# An antibody Fv against a KTSC domain-containing protein

The starting design was an antibody Fv modelled against a KTSC domain-containing protein from Actinomycetes, with loops from both chains gathered around a short target helix. Every structure and outcome here was computed, and none was measured.

Target sequence: MNMTPVTSDNVRAVGYDHGTQVLRVTFRSGGTYDYYNVPVHLFEVMLLPHPWRRVGRQIKAHRYSRVAA

Starting design: VH: QVQLVQSGAEVKKPGASVKVSCKASGYTFTFYSINWVRQAPRQGLEWMGMIMPKSNFIRYAQKFKDRVTMTRDTSTSTVYMELSSLRSEDTAVYYCARFNLGTDDNYGLAYWGQGTLVTVSS VL: DIVMTQTPLSLSVTPGQPASISCRSSESLVYPGLGSLLYWYLHKPGQPPQLLIYLVSNRYSGVPDRFSGSGSGTDFTLKISRVEAEDVGVYYCMQTLKLPYTFGGGTKVEIK

A model of the two together, with the target as the first chain:
Amino acid sequence: MNMTPVTSDNVRAVGYDHGTQVLRVTFRSGGTYDYYNVPVHLFEVMLLPHPWRRVGRQIKAHRYSRVAA
Amino acid sequence: QVQLVQSGAEVKKPGASVKVSCKASGYTFTFYSINWVRQAPRQGLEWMGMIMPKSNFIRYAQKFKDRVTMTRDTSTSTVYMELSSLRSEDTAVYYCARFNLGTDDNYGLAYWGQGTLVTVSS
Amino acid sequence: DIVMTQTPLSLSVTPGQPASISCRSSESLVYPGLGSLLYWYLHKPGQPPQLLIYLVSNRYSGVPDRFSGSGSGTDFTLKISRVEAEDVGVYYCMQTLKLPYTFGGGTKVEIK
Repeated sequence: MNMTPVTSDNVRAVGYDHGTQVLRVTFRSGGTYDYYNVPVHLFEVMLLPHPWRRVGRQIKAHRYSRVAA
Repeated sequence: QVQLVQSGAEVKKPGASVKVSCKASGYTFTFYSINWVRQAPRQGLEWMGMIMPKSNFIRYAQKFKDRVTMTRDTSTSTVYMELSSLRSEDTAVYYCARFNLGTDDNYGLAYWGQGTLVTVSS
Repeated sequence: DIVMTQTPLSLSVTPGQPASISCRSSESLVYPGLGSLLYWYLHKPGQPPQLLIYLVSNRYSGVPDRFSGSGSGTDFTLKISRVEAEDVGVYYCMQTLKLPYTFGGGTKVEIK
């Protein structure tokens, strides 16, 4: 999964796998999380500046898992 | 104001390729995906694929994945759609459209290019 | 792929009379927090498609209030309270819950 850096105080980078609808988010605090069943347009929002302020609440409502380092 | 301007009509023979351009203006090009939709004569609208200019995230509808290539040039704010191995069934009007994200605009495919007629005939 | 099924395939309407178009999706289009990711477009001859309704029931800027959308989940309706000559064209529903984005087959509206 290709990770794209974003302009954010909270998020370092994001990636998306369309086949599984998984949004991967790497946080600046550390840790990488996979969020499941995320529509692609939310990945589009995550590429905007300061994306966590825009859709963080919606993303956190998805099932997720921590990606092992 | 958001504007998408497409290249002009094309006449092609079967087996050839066509490359349609879509030049964006009036917004930050890298913030929004460009989607390609076509309509063949007497047919419905058909989504072909999308490109996100910032990440170069690209997806094609399965029907076209072996024949379509989408690219972008961020320096000219332009996306391109190339369709190869043309058949008569590819005769259609091809549209580019920007996906609005709801944070500052309405949601969905709200801004459309003027369309590009591609005619495939012998 | 999510299949979008529209009915009827065509309508012939006396000016001033109402029209109703149904769209059914093969799976639920609900996204929590945003509702159903369902849109309506009008494609008039010689013009690009135009967005009428987004997220089921929200009219796009400049769309007359005689157009209204309703429904949720898998069943959606576009209504035109009084059809005018300028409403002639083909109407499409579309979903954006999953790639590929998919359109309904279209409903041709014409004046008799």

Numbering is sequential along each chain and follows no antibody scheme. Binder residues are marked heavy or light, and unmarked residues belong to the target.

The site centred on the helix from Val40 to Leu47. Heavy Ser33 hydrogen-bonded to Glu44 through both backbone and side chain, with heavy Met52 and heavy Leu101 flanking the same glutamate. Heavy Phe57 covered Tyr16, His18, Val40 and Phe43, while heavy Phe99, heavy Tyr107 and light Leu37 surrounded His41. To one side, light Tyr31 lay against Pro39, Leu42 and His62. This design was the first reference, meaning the best so far, from which each mutant was made and against which it was ranked.

## Heavy Ser55Leu and light Lys98Leu/Leu99Phe

Heavy Ser55 rested on Thr4, light Lys98 grazed Gln21, and light Leu99 lay against His18 and Val40. The mutant ranked worse than the reference. It had no reliable pose, so contacts could not show which change was responsible.

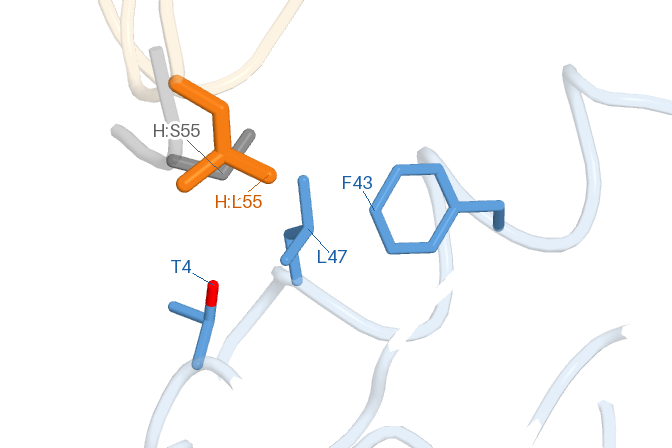
Heavy Ser55Leu is shown with the old side chain in gray, the new one in orange, and target Thr4, Phe43 and Leu47 in blue. Here and below, any dashes link polar atoms that lie close in one sampled model; the text goes by what most predictions agree on, which may be fewer bonds.

## Heavy Phe57Val and light Tyr101Asn

Both aromatic residues touched Val40, and heavy Phe57 also met Tyr16, His18 and Phe43. The pair ranked worse and could not be placed with confidence. Smaller side chains probably left this largely hydrophobic patch poorly covered.

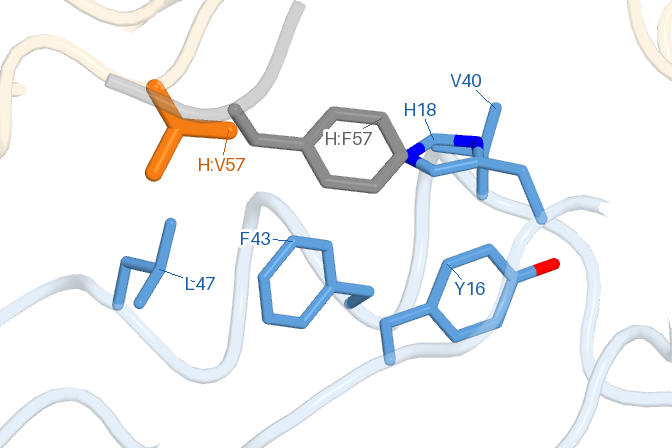
Heavy Phe57Val is shown with target Tyr16, His18, Val40 and Phe43.

## Heavy Ser33Lys/Met52His

Heavy Ser33 hydrogen-bonded to Glu44, and heavy Met52 leaned on Phe43 and Glu44. A worse ranking followed, with an uncertain pose. Lysine can pair with glutamate, but it may not have fitted a space occupied by serine.

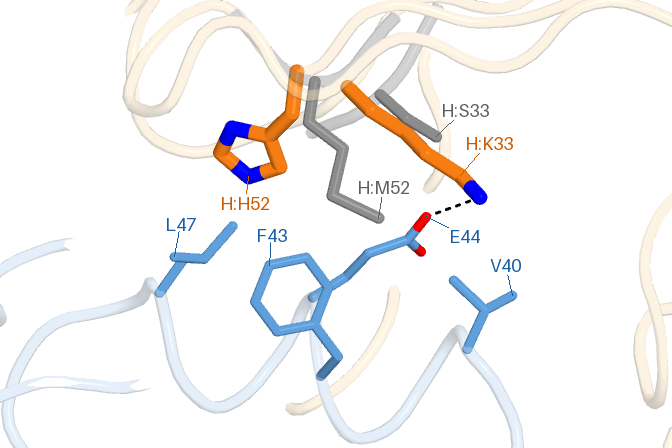
Heavy Ser33Lys/Met52His is shown beside target Val40, Phe43, Glu44 and Leu47.

## Heavy Ser33Arg/Leu101Gln

These changes replaced the serine bonded to Glu44 and a leucine lying across Glu44, Val45 and Leu48. The mutant ranked worse, and no dependable pose emerged. Crowding by arginine and the loss of nonpolar contact were both plausible causes.

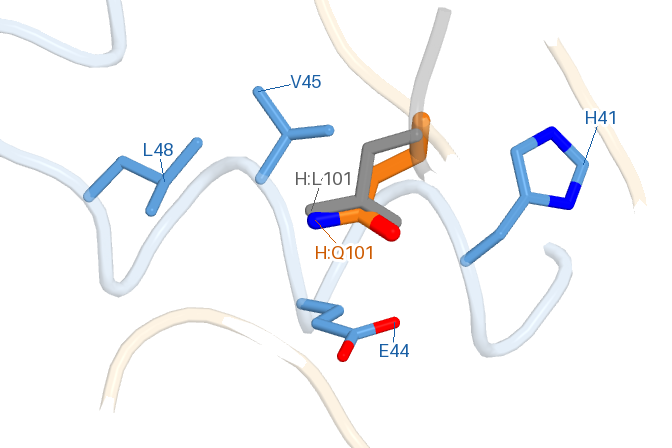
Heavy Leu101Gln is shown with target His41, Glu44, Val45 and Leu48.

## Heavy Tyr32Asp/Leu101Ile

Heavy Tyr32 only brushed Glu44, whereas heavy Leu101 sat against Glu44, Val45 and Leu48. This combination ranked worse, with its placement unresolved. Aspartate may have repelled Glu44, or isoleucine, which branches nearer the backbone, may have fitted the helix less well.

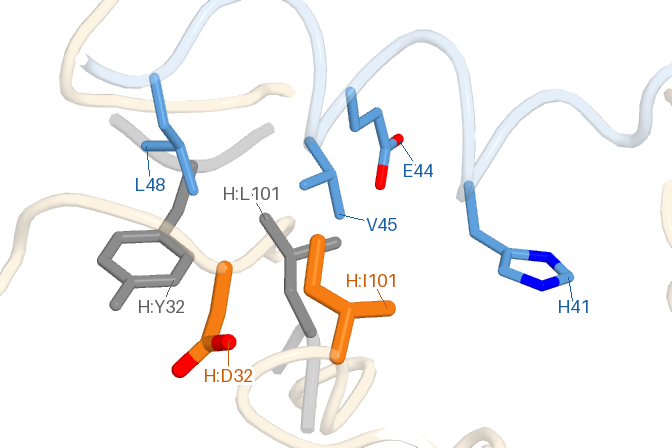
Heavy Tyr32Asp/Leu101Ile appears beside target His41, Glu44, Val45 and Leu48.

## Heavy Ser33Arg and light Tyr31Met

Heavy Ser33 held Glu44, while light Tyr31 touched Pro39 and Leu42 and hydrogen-bonded to His62. The result ranked worse and gave no trustworthy pose. Both mutants with arginine at heavy 33 had now lost ground, though neither isolated that change.

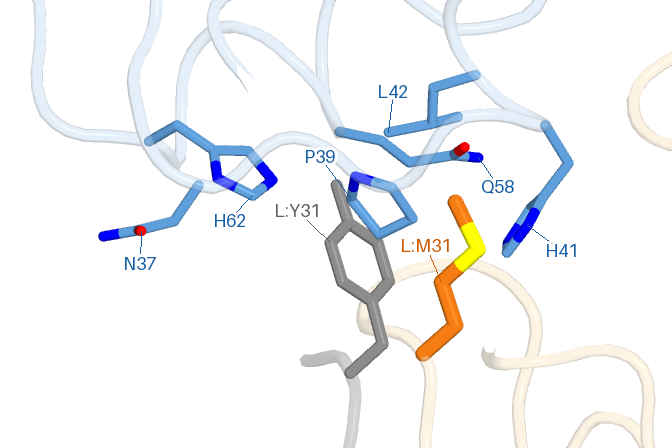
Light Tyr31Met is shown with target Pro39, Leu42, Gln58 and His62.

## Heavy Ser33Val and light Tyr31Ile

Branched, nonpolar side chains replaced the same two residues, the hydrogen-bond partners of Glu44 and His62. The mutant ranked worse, and its pose was unreliable. Valine has no hydroxyl to offer Glu44, a likely cost that could not be separated from the light-chain change.

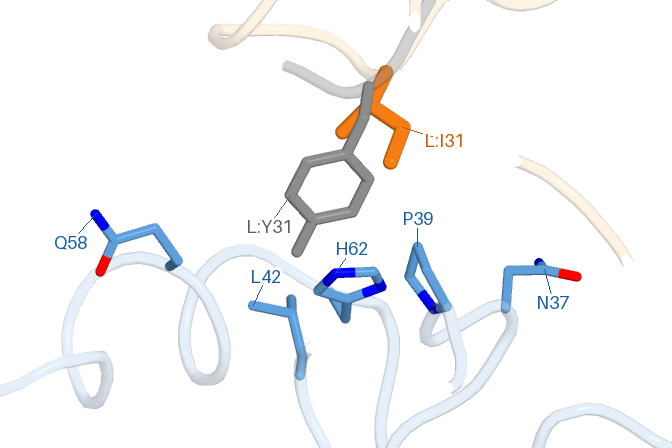
Light Tyr31Ile, laid onto the reference pose, is shown near target Pro39, Leu42, Gln58 and His62.

## Heavy Met52Arg

This single change replaced the methionine lying against Phe43 and Glu44. It ranked worse, with no well-defined pose. Despite the nearby negative charge, the position seemed to prefer a nonpolar side chain, perhaps because of Phe43.

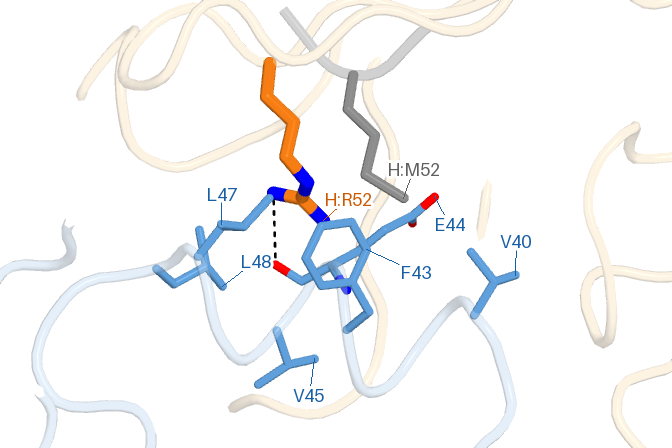
Heavy Met52Arg is shown with target Val40, Phe43, Glu44 and Leu47.

## Heavy Ser33Glu/Phe57Tyr

Heavy Ser33 bonded to Glu44, and heavy Phe57 sat among Tyr16, His18, Val40 and Phe43. The two changes ranked worse, leaving the starting design as the reference. No convincing pose was found, but an acid facing Glu44 was a likely liability, and the added ring hydroxyl may have been another.

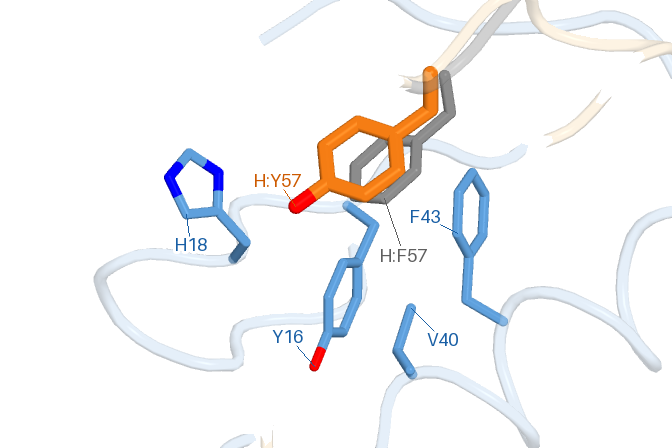
Heavy Phe57Tyr, laid onto the reference pose, is shown with target Tyr16, His18, Val40 and Phe43.

## Heavy Ser55Ile/Phe99Ile/Gly102Leu

Heavy Ser55 touched Thr4, heavy Phe99 lay against His41, and heavy Gly102 had no consistent contact. This mutant ranked far better and became the reference.

Heavy Ile55 kept Thr4 and also reached Phe43 and Leu47. Heavy Ile99 gave up the close contact with His41 and only grazed Glu44, while heavy Leu102 brushed Leu42. The added hydrophobic cover at heavy 55 was the most visible explanation, although the three changes were not tested apart.

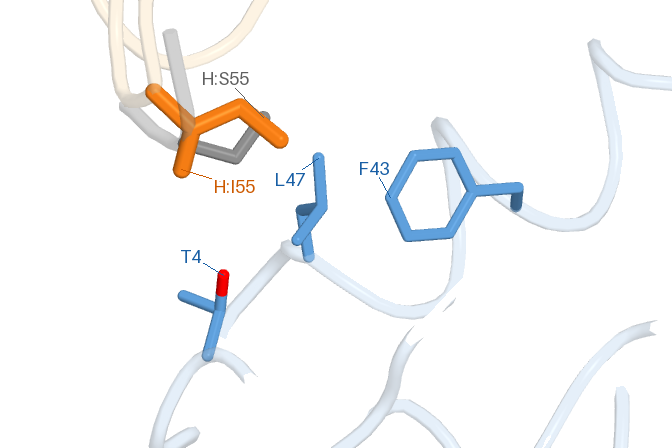
Heavy Ser55Ile is shown with target Thr4, Phe43 and Leu47.

## Light Tyr31Ser

In the new reference, light Tyr31 contacted Pro39, Leu42, Gln58 and His62, with a hydrogen bond to the last. Serine ranked far better, and the change was carried forward.

Light Ser31 itself only skimmed Pro39 and His62, but its neighbours gained: light Pro32 settled against Ala61 and His62, and light Leu34 against Leu42. Elsewhere, heavy Ile55 lost Thr4. The bulky tyrosine had probably held the rest of its loop away from the target, despite its own contacts. The earlier methionine and isoleucine here were larger than serine, and both came with changes at heavy 33 that could have hidden any benefit.

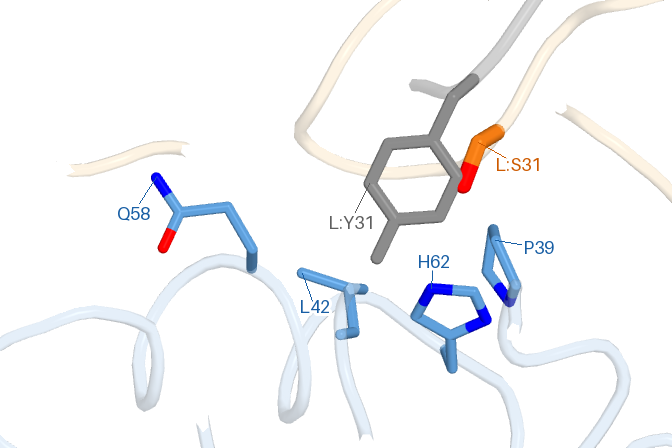
Light Tyr31Ser is shown with target Pro39, Leu42, Gln58 and His62.

## Heavy Lys54Met/Tyr107Gln and light Leu97Trp

Heavy Lys54 hydrogen-bonded to the backbone of Leu47, heavy Tyr107 rested on His41, and the backbone of light Leu97 bonded to Gln21. The mutant ranked about the same and was not kept.

Heavy Met54 traded the hydrogen bond for nonpolar contact with Leu47. Heavy Gln107 left His41, which heavy Leu101 and heavy Asn106 engaged instead. Light Trp97 retained the backbone bond and added Asn37 and Pro39. Gains and losses may simply have cancelled.

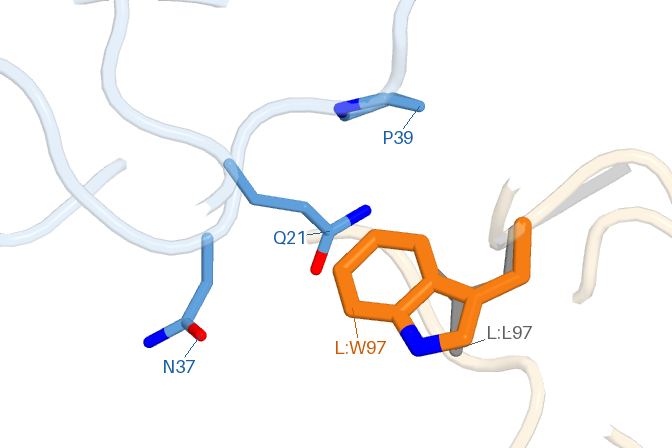
Light Leu97Trp appears beside target Gln21, Asn37 and Pro39.

## Heavy Ile55Leu

Heavy Ile55 lay against Phe43 and Leu47. With leucine the ranking was essentially unchanged, so isoleucine stayed.

Heavy Leu55 touched both residues and Thr4. His41 gained contact with heavy Leu101 and a hydrogen bond from light Thr96, while heavy Thr103 lost Arg54. Either aliphatic side chain appeared to suit this patch, which suggested that the first mutant, also carrying heavy Leu55, had suffered from its light-chain changes or its different background.

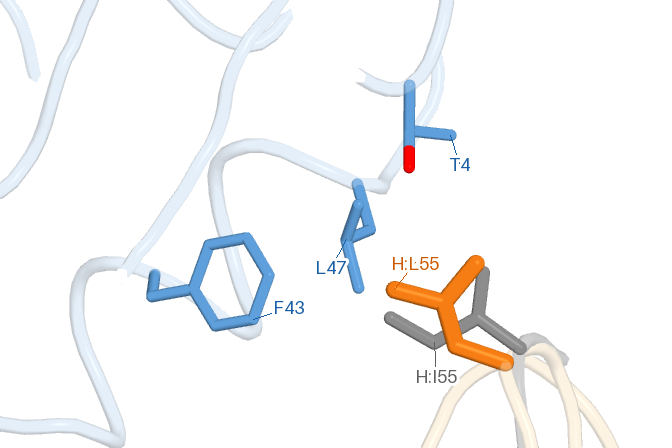
Heavy Ile55Leu is shown with target Thr4, Phe43 and Leu47.

## Heavy Met52Lys/Ile99Arg and light Pro32Leu

Heavy Met52 contacted Phe43 and Glu44, heavy Ile99 lightly touched His41 and Glu44, and light Pro32 sat on Ala61 and His62. Together the changes ranked far worse.

Heavy Lys52 left both partners for Leu47, heavy Arg99 lay against His41, and light Leu32 kept the proline's contacts. Burying new positive charges near the helix was probably costly, in line with heavy Met52Arg, though the blame could not be assigned to one change.

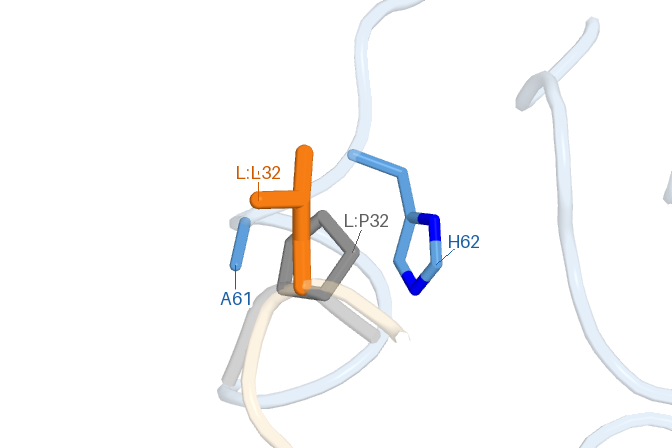
Light Pro32Leu is shown with target Ala61 and His62.

## Heavy Met52Leu and light Pro32Gly/Lys98Leu

Heavy Met52 met Phe43 and Glu44, light Pro32 met Ala61 and His62, and light Lys98 rested on Gln21. This mutant ranked about level with the reference, which was retained.

Heavy Leu52 only grazed Glu44 and Leu47, light Gly32 made a backbone hydrogen bond to His62, and light Leu98 stayed on Gln21. Heavy Met50 gained contact with Val40, and new hydrogen bonds joined light Ser31 to His62 and light Thr96 to His41. These may have offset the looser fit at heavy 52, where leucine also preserved nonpolar character.

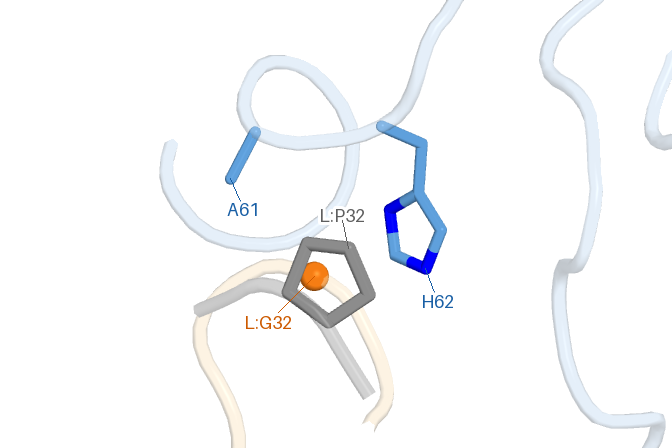
Light Pro32Gly is shown with target Ala61 and His62.

## Heavy Met50Asn and light Gly33Ala

Both original residues made only glancing contacts, heavy Met50 with Val40 and Glu44, and light Gly33 with Gln58 and Ala61. The mutant ranked worse.

Heavy Asn50 still brushed Glu44, and light Ala33 rested on Gln58. However, heavy Ser33 lost its backbone bond to Glu44, and heavy Met52 and heavy Ile55 both came away from Phe43. One or both of the replaced residues probably helped position the loops that made those central contacts.

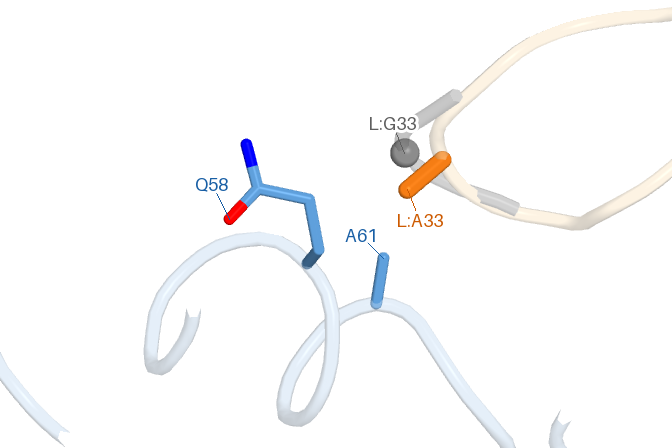
Light Gly33Ala appears beside target Gln58 and Ala61.

## Light Tyr101Arg

Light Tyr101 lay against Val40. Arginine ranked much the same and was not adopted.

It formed a salt bridge with Glu44, and heavy Met52, heavy Ile99 and heavy Leu102 gained contacts with Leu47, Glu44 and Leu48, respectively. Meanwhile, heavy Thr103 lost Arg54 and light Leu34 lost Leu42. The gains apparently did little more than repay these losses, the lost Val40 contact and the cost of stripping water from the charges.

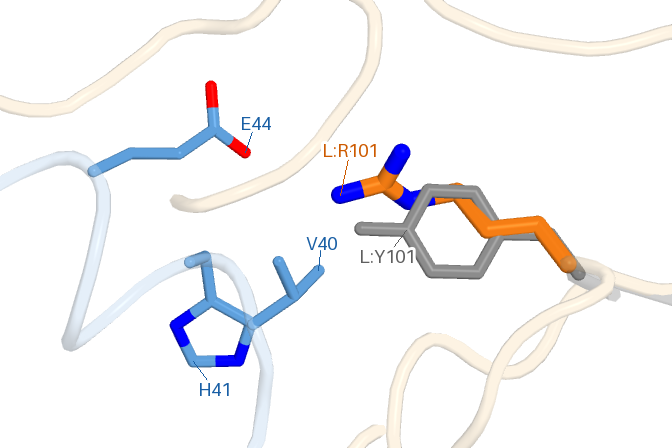
Light Tyr101Arg is shown with target Val40, His41 and Glu44.

## Heavy Ile99Phe/Tyr107Ile

Heavy Ile99 made slight contact with His41 and Glu44, while heavy Tyr107 sat against His41. The pair ranked better and became the reference.

The restored heavy Phe99 lay against His41, heavy Ile107 only grazed it, and light Thr96 hydrogen-bonded to it through both backbone and side chain. A ring at heavy 99 with less bulk at heavy 107 may have seated the histidine better, although neither change was tested alone.

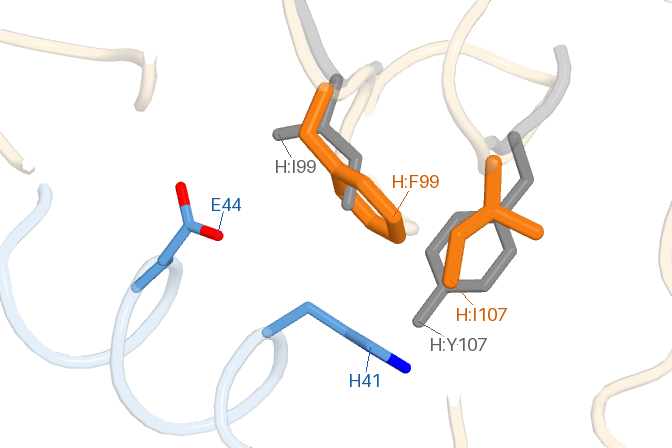
Heavy Ile99Phe/Tyr107Ile is shown with target His41 and Glu44.

## The final design: heavy Ser55Ile/Gly102Leu/Tyr107Ile and light Tyr31Ser

That last mutant was the best overall. It ranked far better than the start, and its interface was predicted with confidence.

Final design: VH: QVQLVQSGAEVKKPGASVKVSCKASGYTFTFYSINWVRQAPRQGLEWMGMIMPKINFIRYAQKFKDRVTMTRDTSTSTVYMELSSLRSEDTAVYYCARFNLLTDDNIGLAYWGQGTLVTVSS VL: DIVMTQTPLSLSVTPGQPASISCRSSESLVSPGLGSLLYWYLHKPGQPPQLLIYLVSNRYSGVPDRFSGSGSGTDFTLKISRVEAEDVGVYYCMQTLKLPYTFGGGTKVEIK

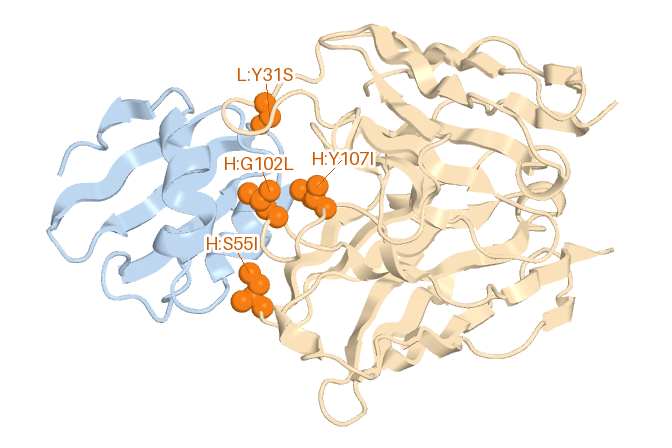
The whole final complex is shown with the target in pale blue, the binder in pale orange, and side chains that differ from the start as orange spheres.

## What the predictions favored

The predictions favored compact hydrogen-bonding partners for the central helix, surrounded by hydrophobic side chains. Glu44 was held by heavy Ser33 and flanked by heavy Met52 and heavy Leu101. His41 was met by the ring of heavy Phe99, by light Leu37 and by hydrogen bonds from light Thr96. The surface formed by Val40, Phe43 and Leu47 suited phenylalanine at heavy 57 and either isoleucine or leucine at heavy 55.

At the edge of the site, a small serine at light 31 was preferred to tyrosine, apparently letting light Pro32 and light Leu34 reach Ala61, His62 and Leu42. Heavy Leu102 and heavy Thr103 extended the final interface over Arg54, Val55 and Gln58.

The predictions argued against positive charge at heavy 52. Mutants that replaced heavy Ser33, heavy Phe57 or heavy Leu101 all ranked worse, as did the one altering heavy Met50 and light Gly33, though each carried more than one change. An added salt bridge or extra contacts at the rim did not necessarily help. The favored design kept the hydrogen bonds to Glu44, covered Phe43 with nonpolar side chains and avoided bulk at light 31.